Side-chain swaps in a minibinder against a Sinocyclocheilus Sushi domain-containing protein

The target is a Sushi domain-containing protein from Sinocyclocheilus.

Target sequence: MCAAPNIPNADIVRGQRQKYGVNSRITFKCHPGFEPEEPFEITCDYRGQWIGLRQQCTGMFLLLNKCGPPPDVNDADTIEITRKEYNTGERVEYSCFNKFTLDLRQSFSKYLTCEQGEWRGKIRCLSKYEHASPYISYKHIMM

Starting binder: GSYSNLTQAEYQEVFRRADEAFDGYERALAGGDPDPVIAEVEALLKKAPHMNRVKTLRPNLLEVKAAREAAQ

Here is the predicted structure of the unmutated complex.
């Protein structure tokens, strides 16, 4: 009645079968480093739907300490190939497009820094055409 | 950002070629032929489809080409 469930980052610890009829129960445990740490259970209902399937195994250490890939920044690219994960304290350098000038005034810089799951900092690229004509720079800055 | 299956050295080469193509875009704005630059940008997009400096050049060059055709 129910299809085999797919819950990422979890192992079945009880109730695995070839076919799942009504009231079948499957118990999952998240992989180490994912929440919840306790096993959880899903149940096949009369409609062929798994009750409790919305439970997810979430990597809490990534939410607290690590950042994902650096964000897209208008008119810039990262100097190096980016990774999927960064530790707190790591930073990524951006380079503006050719003929754009990195704004270093106020709180702008060439870096974003990973701080406890969040990319911090501000990157702004100014078109050289903006300094010569305000309407030319409009095409090179997505204001 | 996004990546293709590039090494760091290949990424830097696309980066460099994209900067040269930007110079070609400036020449096209000034009246030069955009077609060779469009061809280069399309080749770079095959290597690095998510690099911003490559992604933004194609529509800009097509706009220059379209504006020139409309003025004929």
């Amino acid at each position: 009645m129910c299809a085999a469930p797919n819950i990422p980052n979890a192992d079945i610890v009880r109730g695995q079968r070839q076919k799942y009829g009504v009231n079948s129960r499957i118990t999952f445990k998240c992989h180490p480093g994912f929440e919840p740490e306790e096993p959880f259970e899903i149940t096949c209902d009369y409609r062929g739907q798994w009750i409790g399937l919305r439970q997810q195994c979430t990597g809490m250490f990534l939410l607290l300490n690590k950042c994902g890939p650096p964000p897209d920044v208008n008119d810039a690219d990262t100097i190096e190939i980016t990774r999927k994960e960064y530790n707190t304290g790591e930073r990524v350098e951006y380079s503006c497009f050719n003929k754009f000038t990195l704004d270093l005034r106020q709180s702008f810089s060439k870096y974003l820094t990973c701080e406890q799951g969040e990319w911090r900092g501000k990157i702004r690229c100014l078109s050289k055409y903006e300094h010569a004509s305000p309407y030319i720079s409009y095409k090179h800055i997505m204001m | 950002g996004s990546y293709s299956n590039l090494t760091q050295a290949e990424y830097q080469e696309v980066f460099r070629r994209a900067d040269e193509a930007f110079d070609g875009y400036e020449r096209a704005l000034a009246g030069g032929d955009p077609d060779p630059v469009i061809a280069e940008v399309e080749a770079l997009l095959k290597k690095a489809p998510h690099m911003n400096r490559v992604k933004t050049l194609r529509p800009n060059l097509l706009e220059v080409k379209a504006a020139r055709e409309a003025a004929q």

Nothing here rests on a measurement: the structures and the binding outcomes are all computed predictions.

1. The thing to know about Y11F/Q12S/F22Y is that it weakens the predicted interaction. In the starting binder's first helix, Y11 hydrogen-bonds to target T78, Q12 to the backbone of target I79, and F22 rests against target N98 and K99. The candidate has no reliable modelled placement. Losing the Y11 hydroxyl is a plausible cause, but the other swaps could contribute. The starting design stays.

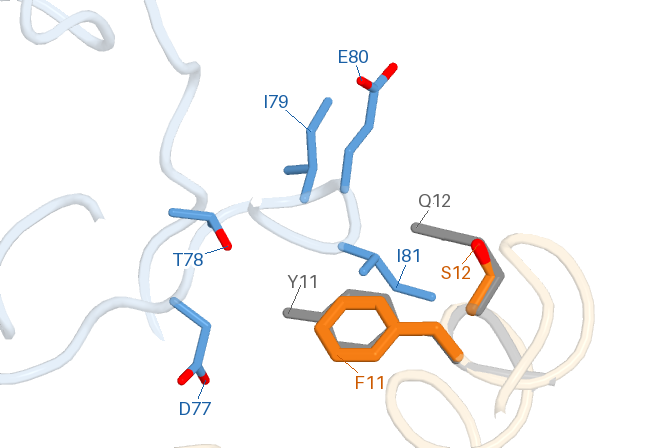
Y11F and Q12S beside target D77 to I81, with old side chains in gray, new ones in orange and target residues in blue. Here and below, any dashes link polar atoms that lie close in one sampled model; the text follows the consensus of the predictions, so the two can differ.

2. The F15I/A30K substitution enhances predicted affinity. Binder F15 lies against target D77 and S95, whereas the smaller I15 only grazes T78 and I79. Binder R53 gains a hydrogen bond to target S95 but stops packing against D77, and binder N52 loses its bond to target D72. Removing the ring may give R53 room, although K30, later in helix 1 and without a steady contact here, could also matter. Both swaps carry forward.

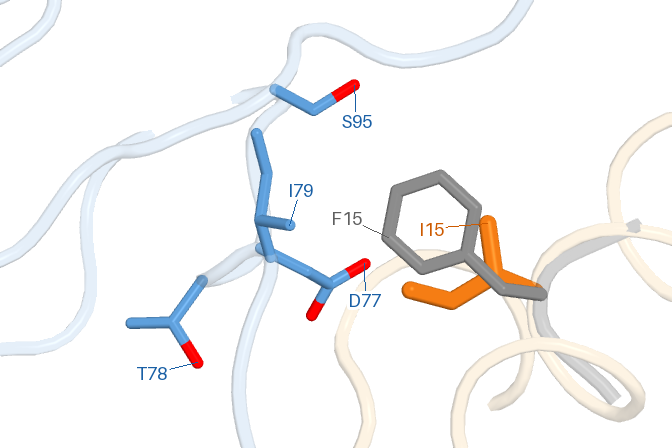
F15I with target D77, T78, I79 and S95.

3. For D19R/L29I, the computed effect on binding is strongly unfavorable. Binder D19, midway along helix 1, sits against target N98 and hydrogen-bonds to it through its own backbone, while L29 has no lasting contact. No dependable pose emerges. A long, positive arginine probably fits poorly where the short aspartate sits, and the candidate is dropped.

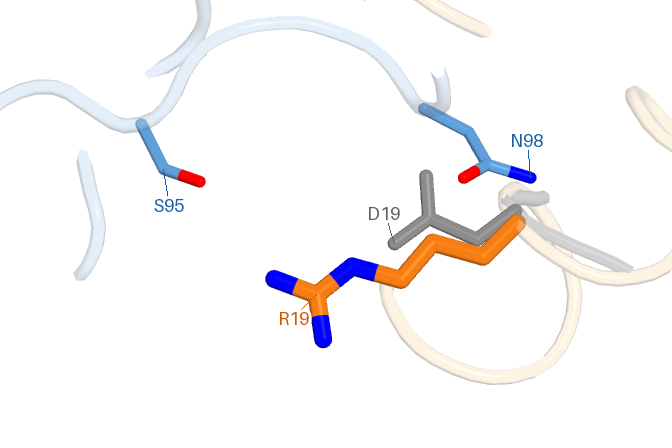
D19R overlaid on the earlier pose, near target S95 and N98.

4. Consider Y3Q/E26K/R53I, which is predicted to worsen binding greatly. Binder Y3, in the opening loop, touches target I81, and binder E26 pairs with target K99. R53, in helix 3, forms a salt bridge with target D77, hydrogen-bonds to S95 and C96, and leans on F97. Isoleucine cannot supply those polar side-chain contacts, and K26 may repel K99, but without a trustworthy pose both explanations are inferences. Nothing is kept.

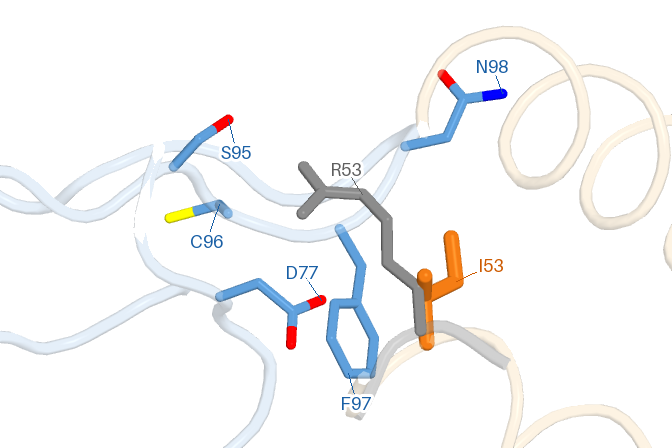
R53I overlaid on the earlier pose, with target D77 and S95 to N98.

5. The thing to know about Q12L/L29I is that it strengthens the modelled interaction. Binder position 12 trades a hydrogen bond to the backbone of target I79 for a light touch on that residue, and position 29 still has no steady partner. Binder R53 regains its packing against target D77, while binder E26 loses its salt bridge to K99. Leucine may suit the nonpolar I79, but the contacts do not clearly explain the gain. This becomes the best design so far.

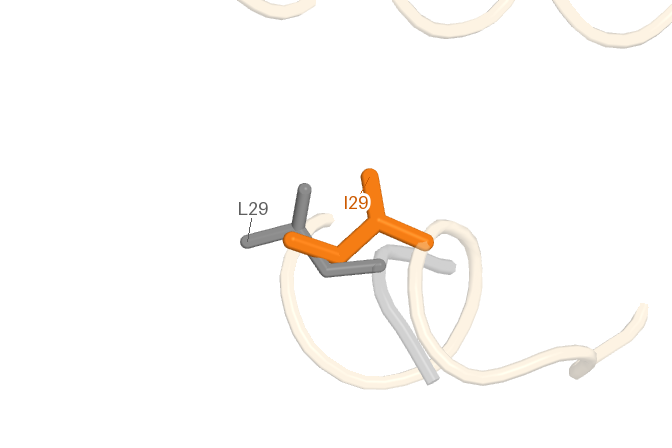
L29I with the old binder overlaid on the new pose and no target residue near enough to draw.

6. The Q8N/F22L substitution reduces predicted affinity. Binder Q8, early in helix 1, bonds to the backbone of target I79 and I81 and lies against E80. The shorter N8 keeps only the I81 bond, which suggests that reach matters. Position 22 moves from target K99 to F97, and binder T56 loses its own F97 contact. Among other shifts, binder E26 and K55 gain salt bridges to target K99 and D72, apparently without making up the difference. Neither swap is kept.

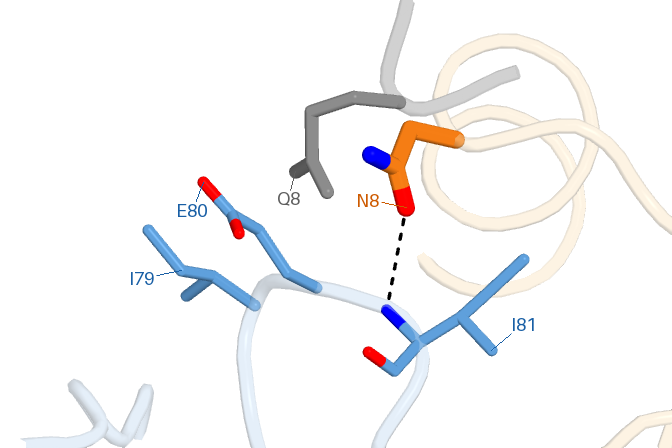
Q8N beside target I79, E80 and I81.

7. For F22I/D23N/T56Q, the expected effect is a large loss of binding. In the best design so far, binder F22 touches target K99, D23 bonds to target N98 and pairs with K99, and T56 in helix 3 rests on target F97. The candidate cannot be placed with confidence and is discarded. Neutralizing D23 removes a charge suited to the lysine, though the packing changes could matter as much.

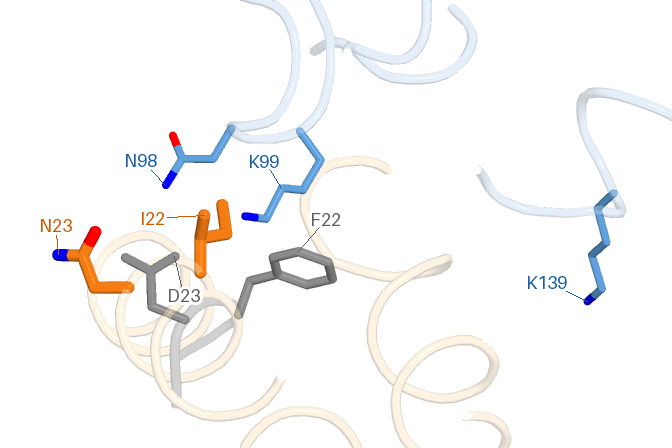
F22I and D23N with target N98, K99 and K139.

8. Consider Q8N/L12E/M51A, which sharply worsens predicted binding. It shortens binder Q8, puts a charge where L12 brushes target I79, and trims the loop residue M51 that covers target D77. No convincing complex results. Glutamate may be unwelcome near the target's nonpolar I79 and acidic E80, but its share cannot be separated from the others. The candidate is set aside.

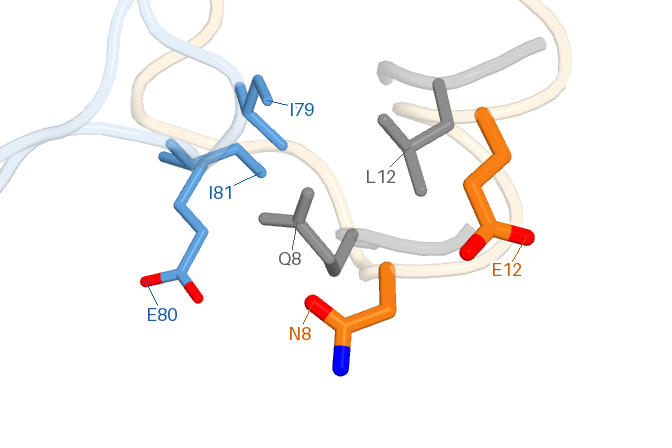
Q8N and L12E overlaid on the earlier pose, beside target I79, E80 and I81.

9. The thing to know about D19E/E26M is that it greatly weakens the computed interaction. Binder E19 still touches target N98 but lacks the hydrogen bonds that D19 makes there, and M26 gives up the bond from E26 to target Y129. The salt bridge between binder D23 and target K99 also disappears. Since position 19 keeps its charge, any harm there probably comes from the extra length. Both swaps are dropped.

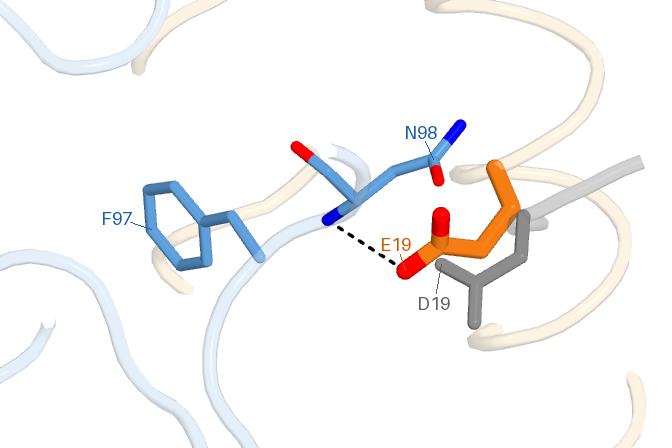
D19E next to target F97 and N98.

10. The Y11K/F22L substitution reduces predicted affinity by a wide margin. Binder Y11 hydrogen-bonds to target T78 while its ring lies along I79, E80 and I81, and a flexible lysine is unlikely to do both jobs. F22L also removes the ring that meets target K99. The candidate has no reliable pose to show which loss matters more, and it is not kept.

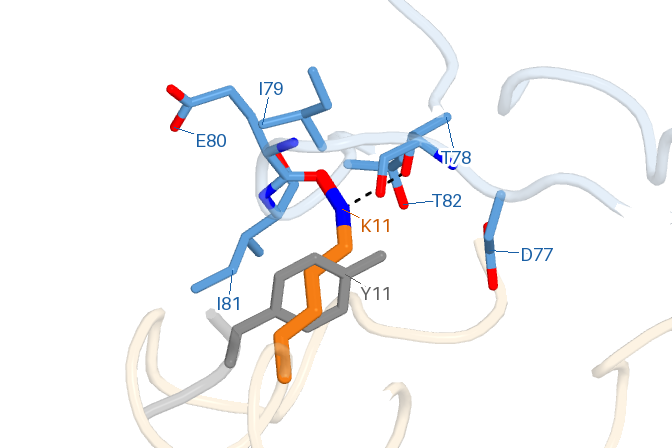
Y11K alongside target D77 to T82.

11. For Y11I/R53Q, the modelled effect on binding is very unfavorable. Isoleucine lacks the hydroxyl and flat ring that binder Y11 presents to target T78 through I81. Glutamine can hydrogen-bond, but it cannot replace the salt bridge from binder R53 to target D77. Disturbing both patches at once may be why no clear binding mode appears. The best design so far stands.

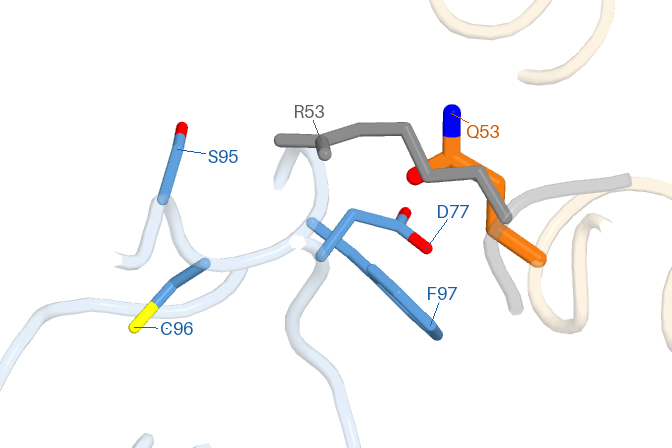
R53Q overlaid on the earlier pose, with target D77, S95, C96 and F97.

12. Consider Y11R/N52P/R53K, which is expected to make binding much worse. Besides replacing binder Y11, it removes N52, which bonds to the backbone of target V73 and A76 and, through its own backbone, to D77. Proline has neither a side-chain amide nor a backbone NH. K53 keeps the charge but lacks arginine's broad hydrogen-bonding group. Any of these could explain the unsettled pose, and none is retained.

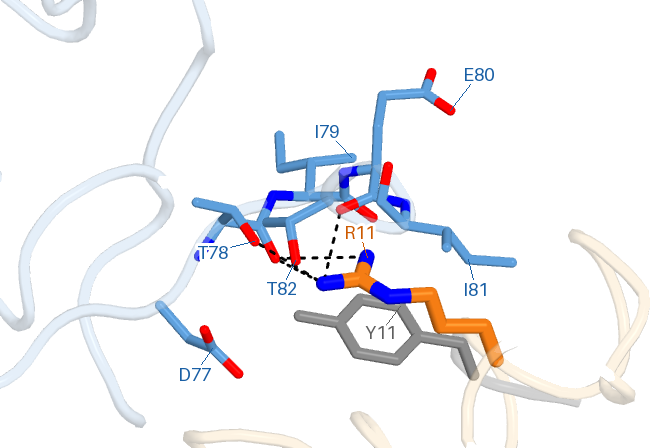
Y11R with target D77 to T82.

13. The thing to know about F22L/E26A/R53M is that it severely weakens the predicted interaction. Methionine offers much of the length of binder R53, but no charge for target D77 and no side-chain donor for S95 or C96. The binder side chains that meet target K99 and Y129 change too. With no credible placement the blame stays shared, and the candidate is rejected.

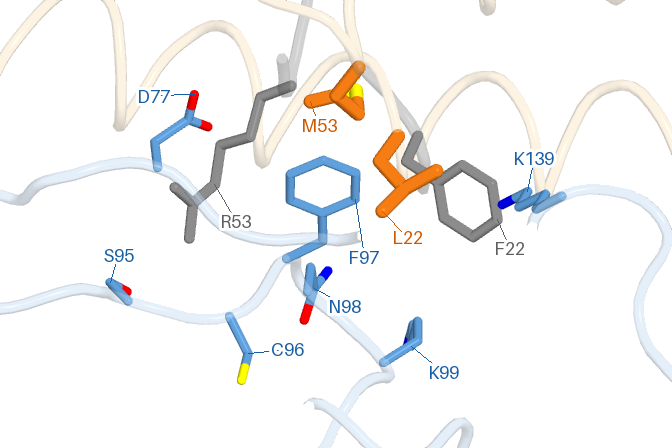
R53M and F22L overlaid on the earlier pose, with target D77, S95 to K99 and K139.

14. The Q8L/L12Y substitution cuts computed affinity steeply. Leucine cannot reproduce the hydrogen bonds from binder Q8 to the backbone of target I79 and I81, and tyrosine may be too bulky where L12 skims I79. Exposed backbone generally favors a polar partner, although the pose here is too uncertain to confirm that reading. Neither swap carries forward.

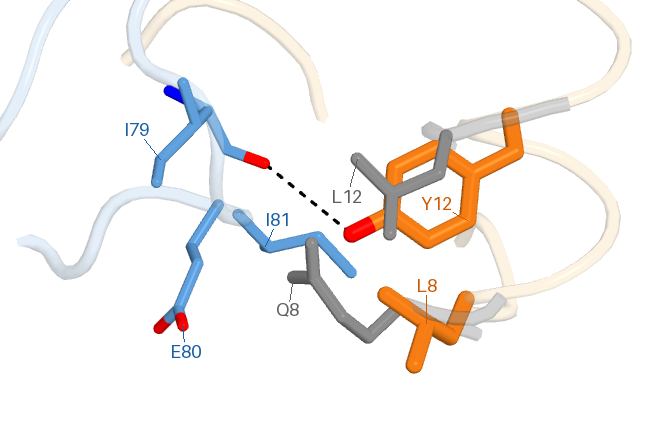
Q8L and L12Y beside target I79, E80 and I81.

15. For I29Y/P59K/R68A, the predicted effect on binding is favorable. Binder Y29, late in helix 1, just reaches target M142, while positions 59 and 68 in helix 3 have no steady target contact before or after. Binder F22 shifts from target K99 to F97, and binder E26 exchanges its bond to Y129 for a salt bridge with K99. Replacing a proline might steady helix 3, but no single swap can be credited. All three carry forward.

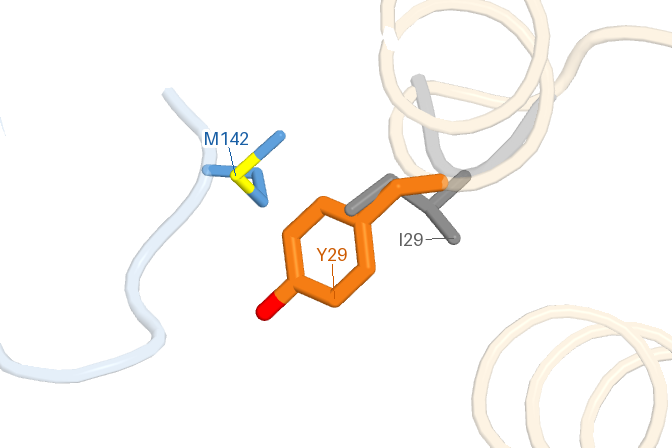
I29Y near target M142, with the old binder overlaid on the new pose.

16. Consider Y11I/L12I, which leaves modelled binding far poorer. In the best design so far, binder Y11 still bonds to target T78, and both Y11 and L12 lie against target I79. The isoleucines remain nonpolar but offer no hydroxyl, and their branching near the backbone is less suited to a helix. Either could account for the lack of a firm pose. The candidate is dropped.

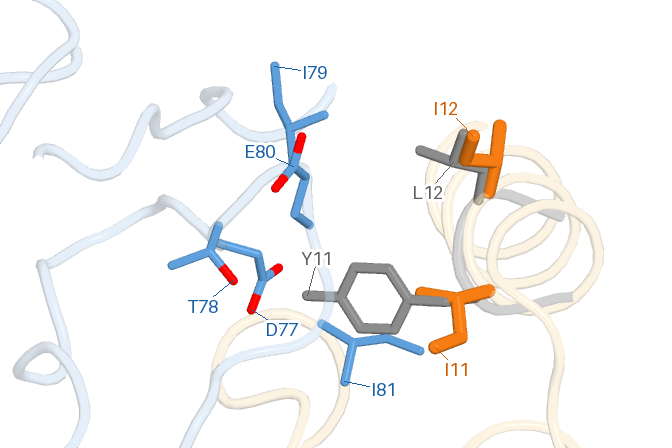
Y11I and L12I overlaid on the earlier pose, along target D77 to I81.

17. The thing to know about Y11R/F22H is that it weakens the predicted interaction drastically. Arginine probably cannot copy the fit of binder Y11 along target T78 to I81, even with acidic E80 nearby. Histidine is smaller and more polar than binder F22, which now rests against target F97 and N98. No dependable complex is found, and neither swap is kept.

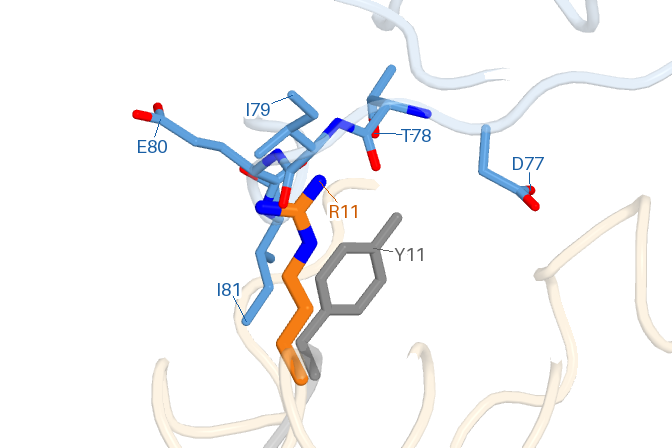
Y11R overlaid on the earlier pose, with target D77 to I81.

The best design overall is candidate 15, which carries Q12L/F15I/L29Y/A30K/P59K/R68A relative to the start. It is predicted to bind far better than the starting design, and its interface is modelled with confidence.

Final binder: GSYSNLTQAEYLEVIRRADEAFDGYERAYKGGDPDPVIAEVEALLKKAPHMNRVKTLRKNLLEVKAAAEAAQ

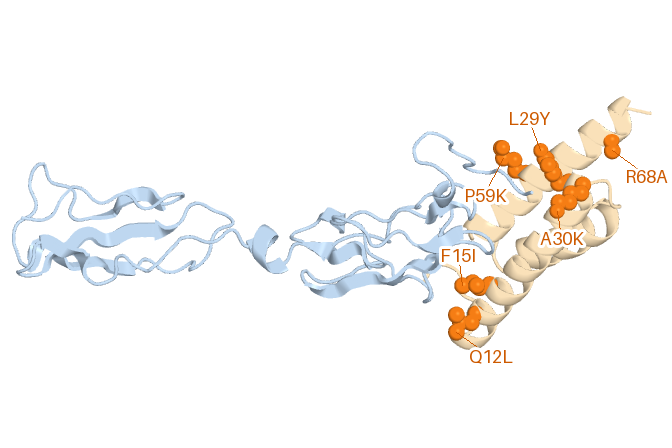
The whole final complex, with the target in pale blue, the binder in pale orange and side chains that differ from the start as orange spheres.

Along target T78 to I81, the predictions favor a binder with glutamine at 8 to reach the backbone, tyrosine at 11 to combine hydrogen bonding with packing, and leucine at 12 against I79. Around target D77 and S95 to F97, they favor asparagine at 52 and arginine at 53, supported by packing from binder M51 and T56. At target F97 to K99, they favor a short aspartate at 19, phenylalanine at 22, and acidic side chains at 23 and 26 facing the lysine.

The predicted gains come with changes around that core: leucine at 12, a smaller nonpolar residue at 15, tyrosine at 29, lysine at 30 (which reaches target M143 in the final model), and lysine and alanine at the noncontacting positions 59 and 68.

The predictions argue against replacing binder Y11, F22 or R53, shortening Q8 or making it nonpolar, lengthening D19, and removing the negative charges near target K99. Even conservative swaps such as Y11F, D19E and R53K appear only in candidates expected to bind worse. Because every candidate combines swaps, these preferences for individual positions remain inferences.